The target is a cyclic nucleotide binding protein from Bdellovibrio. Its site is a mostly helical surface where leucine, methionine, isoleucine and phenylalanine side chains lie alongside several charged ones.

Target sequence: MFNSKASKGKKFIDQQVIKLADGEILFREGDLSREMYIVQKGAVEVFKRVDGQTMILSRIDRGSMVGEMSLLESLPRSASAQAVGETTLLMFDPGSFLLKIRRDPTFAFELMKQLSGRIRQTNEKLITLMAAEQFSKNALQEITESSL

The starting design is an 80-residue, three-helix minibinder: SRRRRDFDDELLAELLRELRRAIRERFGGNEDVVRPFEALVDLLERAFYEEFADDDDDDEAAEDWRAFLRAMLEWVRSAA

This is the structural model for those sequences.
Amino acid sequence: MFNSKASKGKKFIDQQVIKLADGEILFREGDLSREMYIVQKGAVEVFKRVDGQTMILSRIDRGSMVGEMSLLESLPRSASAQAVGETTLLMFDPGSFLLKIRRDPTFAFELMKQLSGRIRQTNEKLITLMAAEQFSKNALQEITESSL
Amino acid sequence: SRRRRDFDDELLAELLRELRRAIRERFGGNEDVVRPFEALVDLLERAFYEEFADDDDDDEAAEDWRAFLRAMLEWVRSAA
Repeated sequence: MFNSKASKGKKFIDQQVIKLADGEILFREGDLSREMYIVQKGAVEVFKRVDGQTMILSRIDRGSMVGEMSLLESLPRSASAQAVGETTLLMFDPGSFLLKIRRDPTFAFELMKQLSGRIRQTNEKLITLMAAEQFSKNALQEITESSL
Repeated sequence: SRRRRDFDDELLAELLRELRRAIRERFGGNEDVVRPFEALVDLLERAFYEEFADDDDDDEAAEDWRAFLRAMLEWVRSAA
């Protein structure tokens, strides 16, 4: 029995380990690479360049995944990722990802929970931005009406 | 040769179908949201068939998978 017995509980330690220095690039927007990563130490910052400006999209801390969409959906990297501080990651390519799920299906459950959480966070950010936009429109309307 | 494991594999397959249904019921108004979850379930299904494709005696493994899929299904149905 591979997944439920006598395992030392160190299954992530048996995966390929990637170490990055502060600011080192993990992957770039548009890359065709398919690996995903789990942060073991340090953090990863996800960003895009839009109109020559760097937009920080998210920060991925210890225990959280990054790059999963390219693995799951076989799409090019939608953003760039870089290390924040000295960073250690576990790497999963499509083959090792499937093998990990076979040996420990709770891995897939944790990924589903993180996906759900990211969807919730994105929705909350959108609602906040919409509320701020509505507030700015209301304030402008008050100024315009007062000046007339 | 056929064994009772074939019956247990059918129960696991049924749980995977129920999991897909639950995901669509919860997230089905937005295909961009549903798609990554469905990709993950597709990978679970591949892992399931590859784990149980052999004629090995894996009754404990099948029970572990069944318990895991039930937990995922309950979580999907109950998540706010």

Every structure and every change in binding described here is a prediction, not a measurement. Mutations and bare position numbers refer to the binder; residues with three-letter names are the target's unless marked otherwise.

The first step combines V33L, P36A and L43F in helix 2 with E50L in the following loop. The old side chains touch Ile119, Met69, Phe97 and Arg102, respectively. Predicted affinity is higher, and this becomes the working design. The ring at 43 spans Leu71, Leu72, Phe97 and Leu98, while the leucines at 33 and 50 reach Leu115 and Leu98. Broader hydrophobic coverage probably helps, though no single mutation can take the credit.

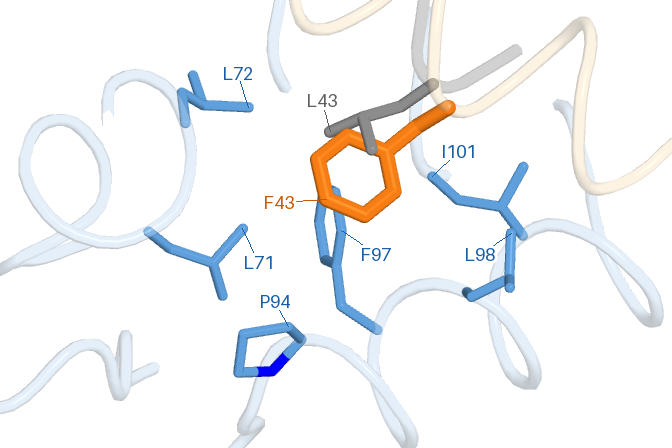
L43F near Leu71, Leu72, Phe97 and Leu98, with the old side chain gray, the new one orange and target residues blue. These views use one predicted model apiece and draw its polar contacts as dashes; the text goes by what most predictions agree on, which may be fewer bonds.

Next come I23A, A36E, F43M and L44V. Position 23 grazes Met112, 36 rests on Met69, 43 covers the Phe97 patch, and 44 meets Ile101 and Ala108. Predicted affinity is far lower, and no reliable pose emerges. Trimming hydrophobic side chains while placing a charge beside Met69 may undermine the packing.

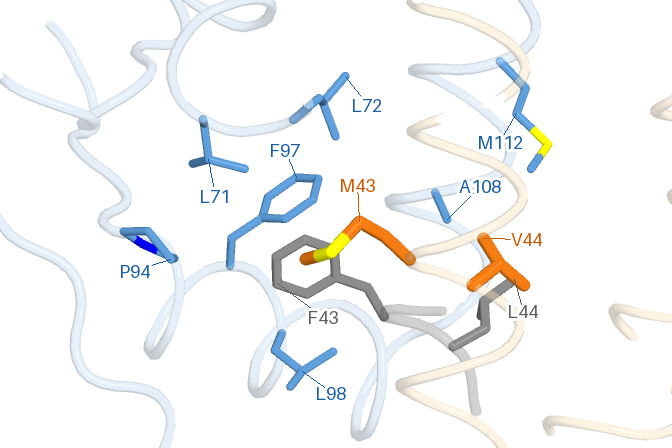
F43M and L44V among Leu72, Phe97, Leu98 and Ala108.

I23V shortens the same helix 1 side chain near Met112, while A39M lengthens one lying against Leu72. The pair gives much lower predicted affinity. There is no trustworthy pose to inspect, but methionine may need more room than position 39 offers.

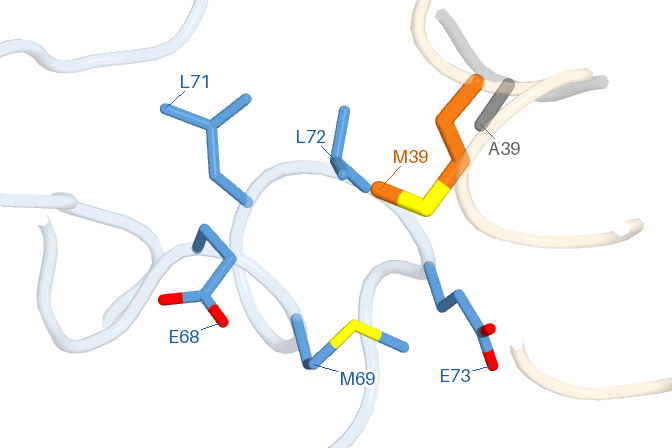
A39M laid onto the working design's pose, near Met69, Leu72 and Glu73.

A39V revisits that contact with Leu72, and F43T replaces the ring over the Phe97 patch. Here predicted affinity is lower. The valine still touches Leu72, but the threonine keeps only Phe97, so losing the ring's reach across the neighboring leucines is the likely cost.

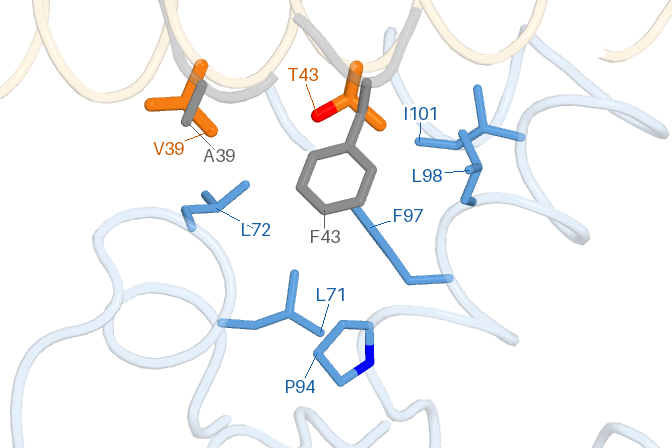
F43T and A39V beside Leu71, Leu72, Phe97 and Leu98.

A47D changes an alanine against Ile101 and Arg102. It comes with two helix 3 mutations: A61N, at a position without a steady partner, and D64Y, at one touching Met1. The variant has lower predicted affinity. Both new helix 3 residues hydrogen-bond to Arg102, but the pose shifts, 47 moves to Leu98, and 39 and 44 lose their hydrophobic contacts. The added bonds apparently cannot repay the disturbed packing.

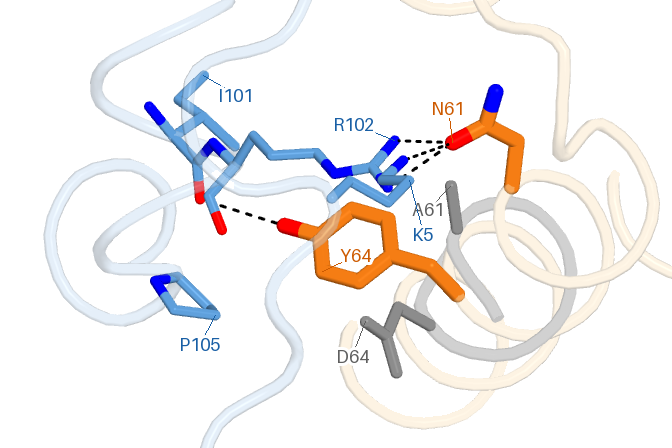
D64Y and A61N near Ile101 and Arg102, with the old binder laid onto the new pose.

F37L alters a ring lying on Met112, Leu115 and Ser116. In the loop, E51D shortens a side chain bonded to Asn3 and salt-bridged to Arg102, and D54E lengthens one with no regular contact. Predicted affinity comes out higher, and all three are kept. The leucine retains Met112 and Leu115, the salt bridge from 51 switches to Lys5, and 54 just reaches Arg102. These contacts do not clearly explain the gain.

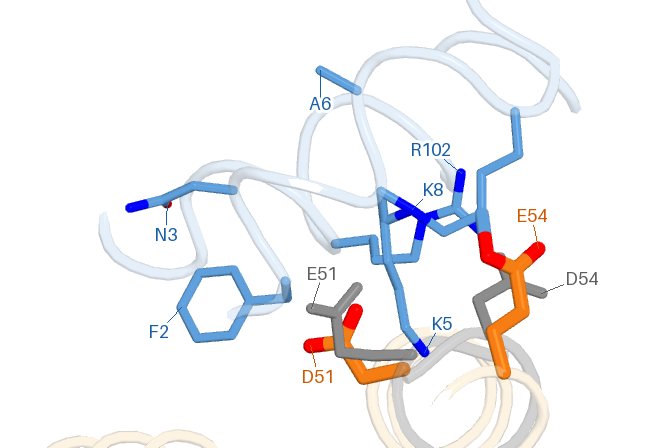
E51D and D54E near Asn3, Lys5 and Arg102.

In helix 3, W65Q replaces a tryptophan lying against Ile101, Arg102 and Pro105, while L73I changes a residue off the interface. The result is higher predicted affinity, so both join the working design. The glutamine only brushes Arg102, but binder Phe48 now meets Pro105. Removing the bulky ring may let its neighbors settle better.

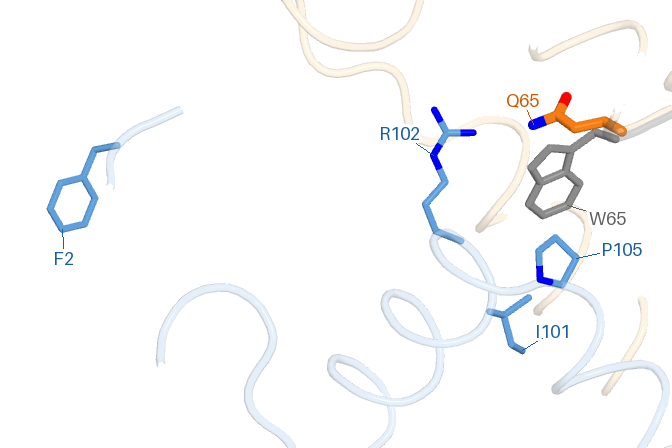
W65Q beside Ile101, Arg102 and Pro105.

The next step pairs L33T with M72Y. The leucine covers Leu115, Ser116 and Ile119; the methionine lies on Phe109 and Met112. Predicted affinity is far lower. The threonine holds only Ile119, and although the tyrosine hydrogen-bonds to the backbone of Pro105 and Phe109, position 40 loses Ala108 and 48 loses Pro105. Thinner packing at 33, crowding at 72, or both could be responsible.

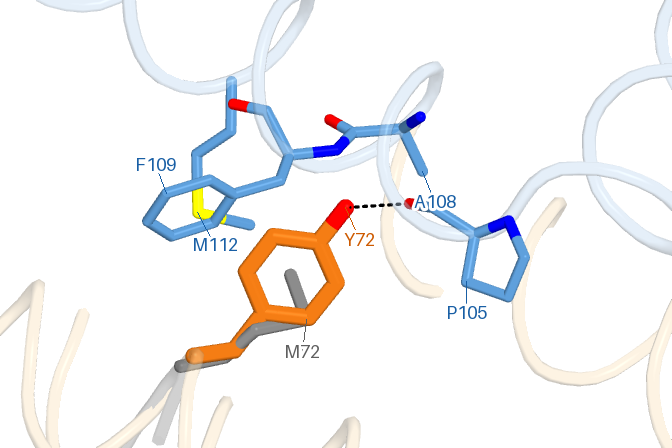
M72Y among Pro105, Ala108, Phe109 and Met112.

A47W, D55S and F68S change the alanine against Ile101 and Arg102, a loop residue with no steady partner, and a ring on Pro105, Thr106 and Phe109. Predicted affinity is much lower, and the binder cannot be placed with confidence. A tryptophan may be too large for 47, though the other mutations could contribute.

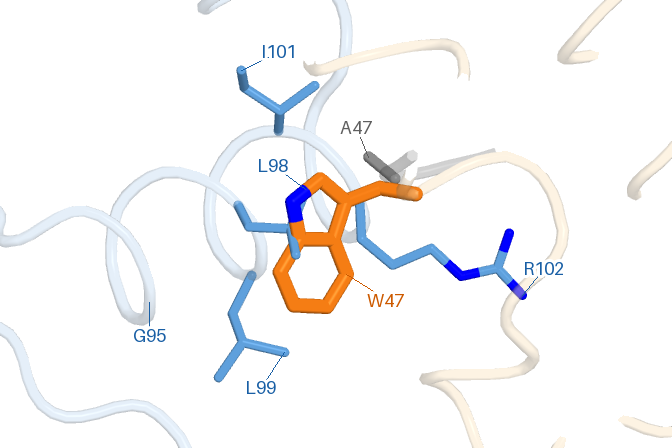
A47W superimposed on the working design's pose, near Leu98, Ile101 and Arg102.

L33N, R46D, A71L and M72S arrive together. Beforehand, 33 spans Leu115, Ser116 and Ile119, 46 touches Leu98, 71 grazes Phe109, and 72 sits on Phe109 and Met112. This set has far lower predicted affinity. The asparagine keeps only Ile119, the aspartate scarcely reaches Leu98, and binder Trp75 loses Met112. The serine retains its partners and some contacts appear elsewhere, but short polar groups probably cover this greasy surface poorly.

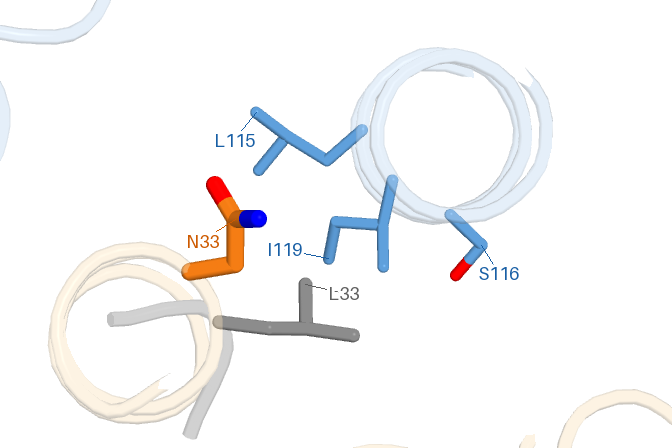
L33N beside Leu115, Ser116 and Ile119.

Another step makes N30D, R35L, L37V and D55L. Position 30 touches Ile119, 35 forms a salt bridge with Glu73, 37 lies on Met112 and Leu115, and 55 is free. Predicted affinity ends up far lower. The valine keeps both partners, but 30 withdraws from Ile119 and the salt bridge disappears, a plausible part of the loss.

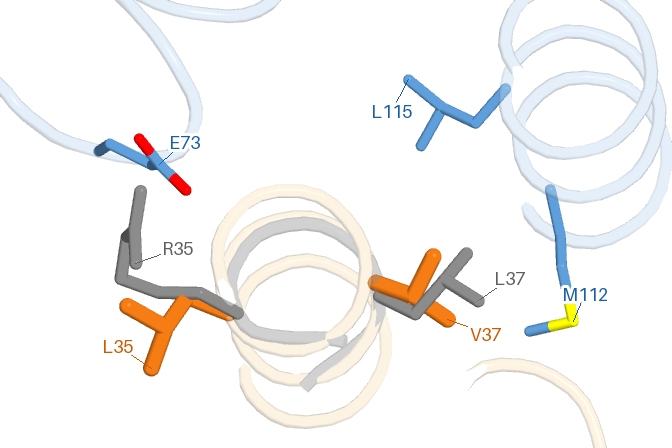
L37V and R35L with Glu73, Met112 and Leu115.

R46E reverses a charge next to Leu98, and Q65Y replaces the glutamine brushing Arg102. Predicted affinity is lower. Yet 46 still touches Leu98, the tyrosine meets Pro105 and bonds to the Arg102 backbone, and 51 and 54 gain salt bridges to Arg102. The contacts alone do not account for this result.

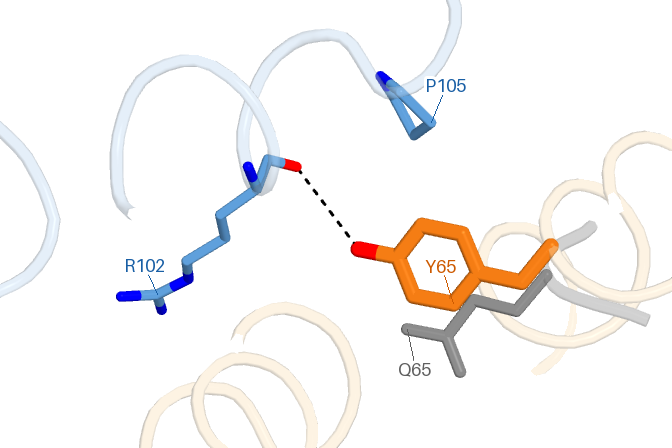
Q65Y next to Arg102 and Pro105.

A47W returns at the alanine facing Ile101 and Arg102, now with D32N, where the aspartate only skims Glu73. The variant shows much lower predicted affinity. The tryptophan adds Leu98, but 48 loses Pro105, 50 loses Arg102 and 68 loses Thr106. That pattern suggests a large ring wedging the surfaces apart.

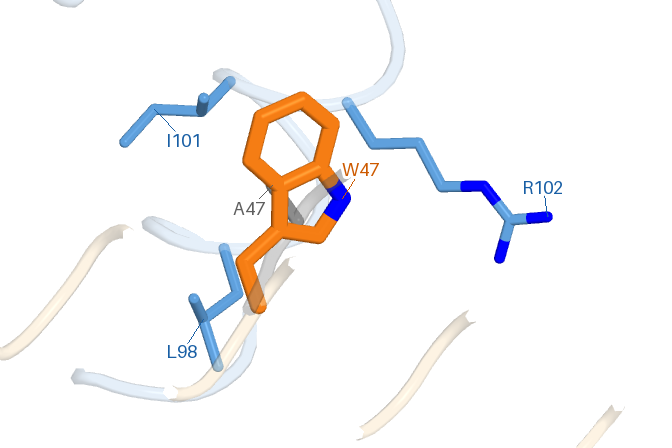
A47W against Leu98, Ile101 and Arg102.

L50Y, D56E and W75Y replace a leucine on Leu98 and Arg102, an unengaged loop aspartate, and a tryptophan across Phe109, Met112 and Lys113. Together they give lower predicted affinity. The tyrosine at 75 keeps those partners and bonds to Ser116, while 50 trades its packing for a backbone hydrogen bond to Arg102. The smaller ring at 75 may bury less hydrophobic surface.

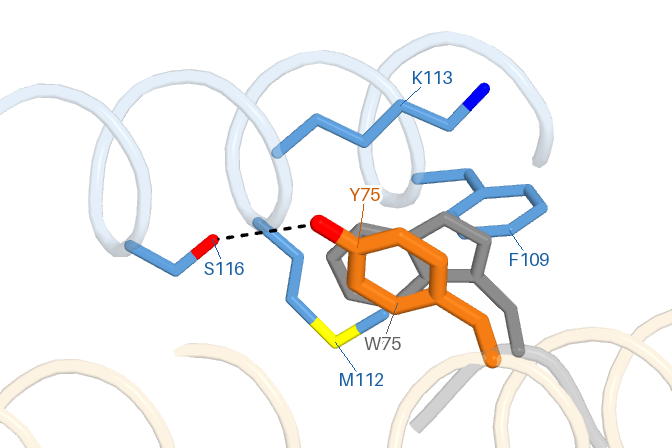
W75Y with Phe109, Met112, Lys113 and Ser116.

L40V and F43L shrink the middle of helix 2. Position 40 touches Leu72, Phe97, Ala108, Leu111 and Met112, and 43 covers Leu71, Leu72, Pro94 and Phe97. Predicted affinity is lower with this pair. The valine loses Phe97 and the leucine keeps nothing else, which suggests that the smaller side chains underfill the center of the site.

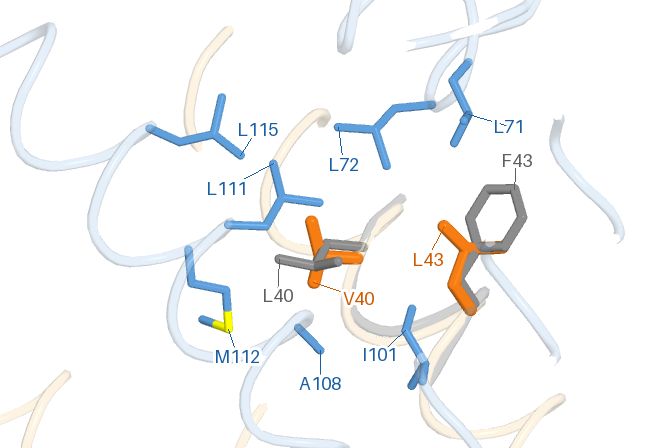
L40V and F43L among Leu71, Leu72, Leu111 and Met112.

L44F enlarges a leucine in light contact with Ile101, Pro105 and Ala108, and V76E puts a charge where valine skims Met112. Predicted affinity is far lower, with no dependable pose. Crowding at 44 or a carboxylate in nonpolar surroundings could disturb the interface or the binder's own fold.

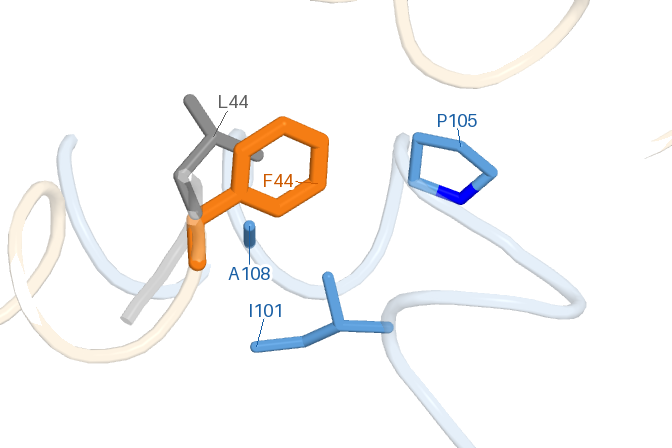
L44F near Ile101, Pro105 and Ala108.

F68A removes the ring on Pro105, Thr106 and Phe109, and A80Q changes the terminal residue, whose backbone bonds to Arg120. Predicted affinity is higher, and both are carried forward. The alanine keeps only Pro105, and the terminal bond persists. Elsewhere, 19 gains Met112, 44 gains Ile101 and 30 bonds to Asn123, while 33, 40 and 50 give up some packing. Less bulk at 68 may allow the helices to reseat.

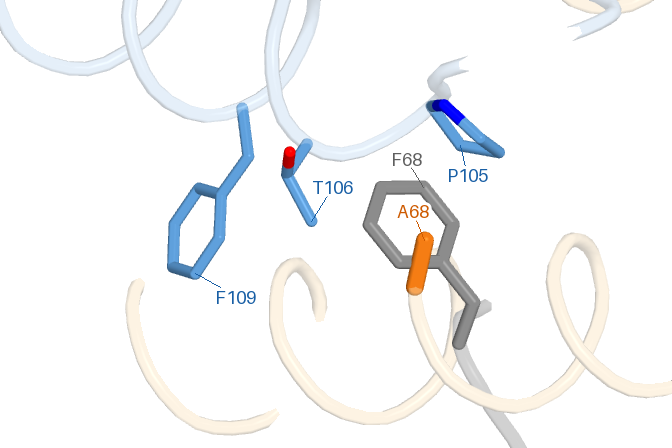
F68A beside Pro105, Thr106 and Phe109.

E54R and D56L change loop residues without steady partners, and D64E extends one that grazes Pro105. Predicted affinity is essentially unchanged, so the working design stays. The new side chains make only glancing contacts with Lys10, Arg102, Arg103 and Pro105, and the bond from 30 to Asn123 is lost. These peripheral positions seem tolerant.

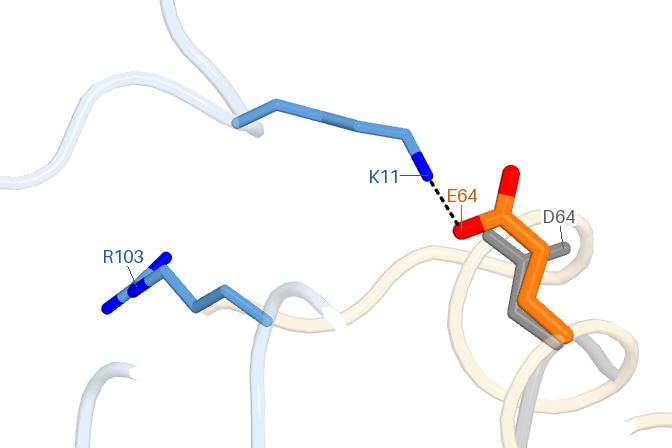
D64E near Lys11 and Arg103.

The best design carries V33L, P36A, F37L, L43F, E50L, E51D, D54E, W65Q, F68A, L73I and A80Q. Its interface is confidently modelled, and its predicted affinity is far higher than the starting design's.

Final sequence: SRRRRDFDDELLAELLRELRRAIRERFGGNEDLVRALEALVDFLERAFYLDFAEDDDDDEAAEDQRAALRAMIEWVRSAQ

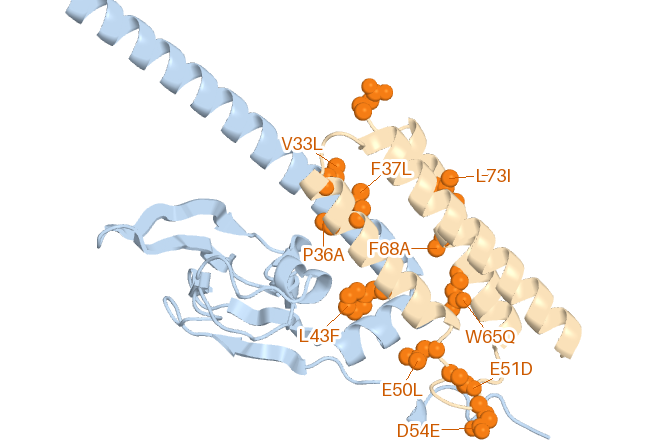
The final complex, with the target pale blue, the binder pale orange and side chains that differ from the start as orange spheres.

Because the mutations always came in groups, preferences at single positions remain inferences. The predictions favor a hydrophobic face on helix 2: phenylalanine at 43 over Leu71, Leu72 and Phe97, leucine at 40 in the center, and leucines at 37 and 33 along the target helix from Met112 to Ile119. Helix 3 supports it with methionine at 72 and tryptophan at 75 on Phe109 and Met112, while arginine at 35 pairs with Glu73.

They also favor restraint around that face, with alanine at 36, 39, 47 and 68, and glutamine over an aromatic ring at 65. The changes to avoid are added bulk at 44 or 47, smaller side chains at 40 or 43, polar replacements at 33 or 72, and acidic residues at 36, 46, 47 or 76. Extra hydrogen bonds or salt bridges to Arg102 do not ensure higher predicted affinity; a close hydrophobic fit appears to matter more.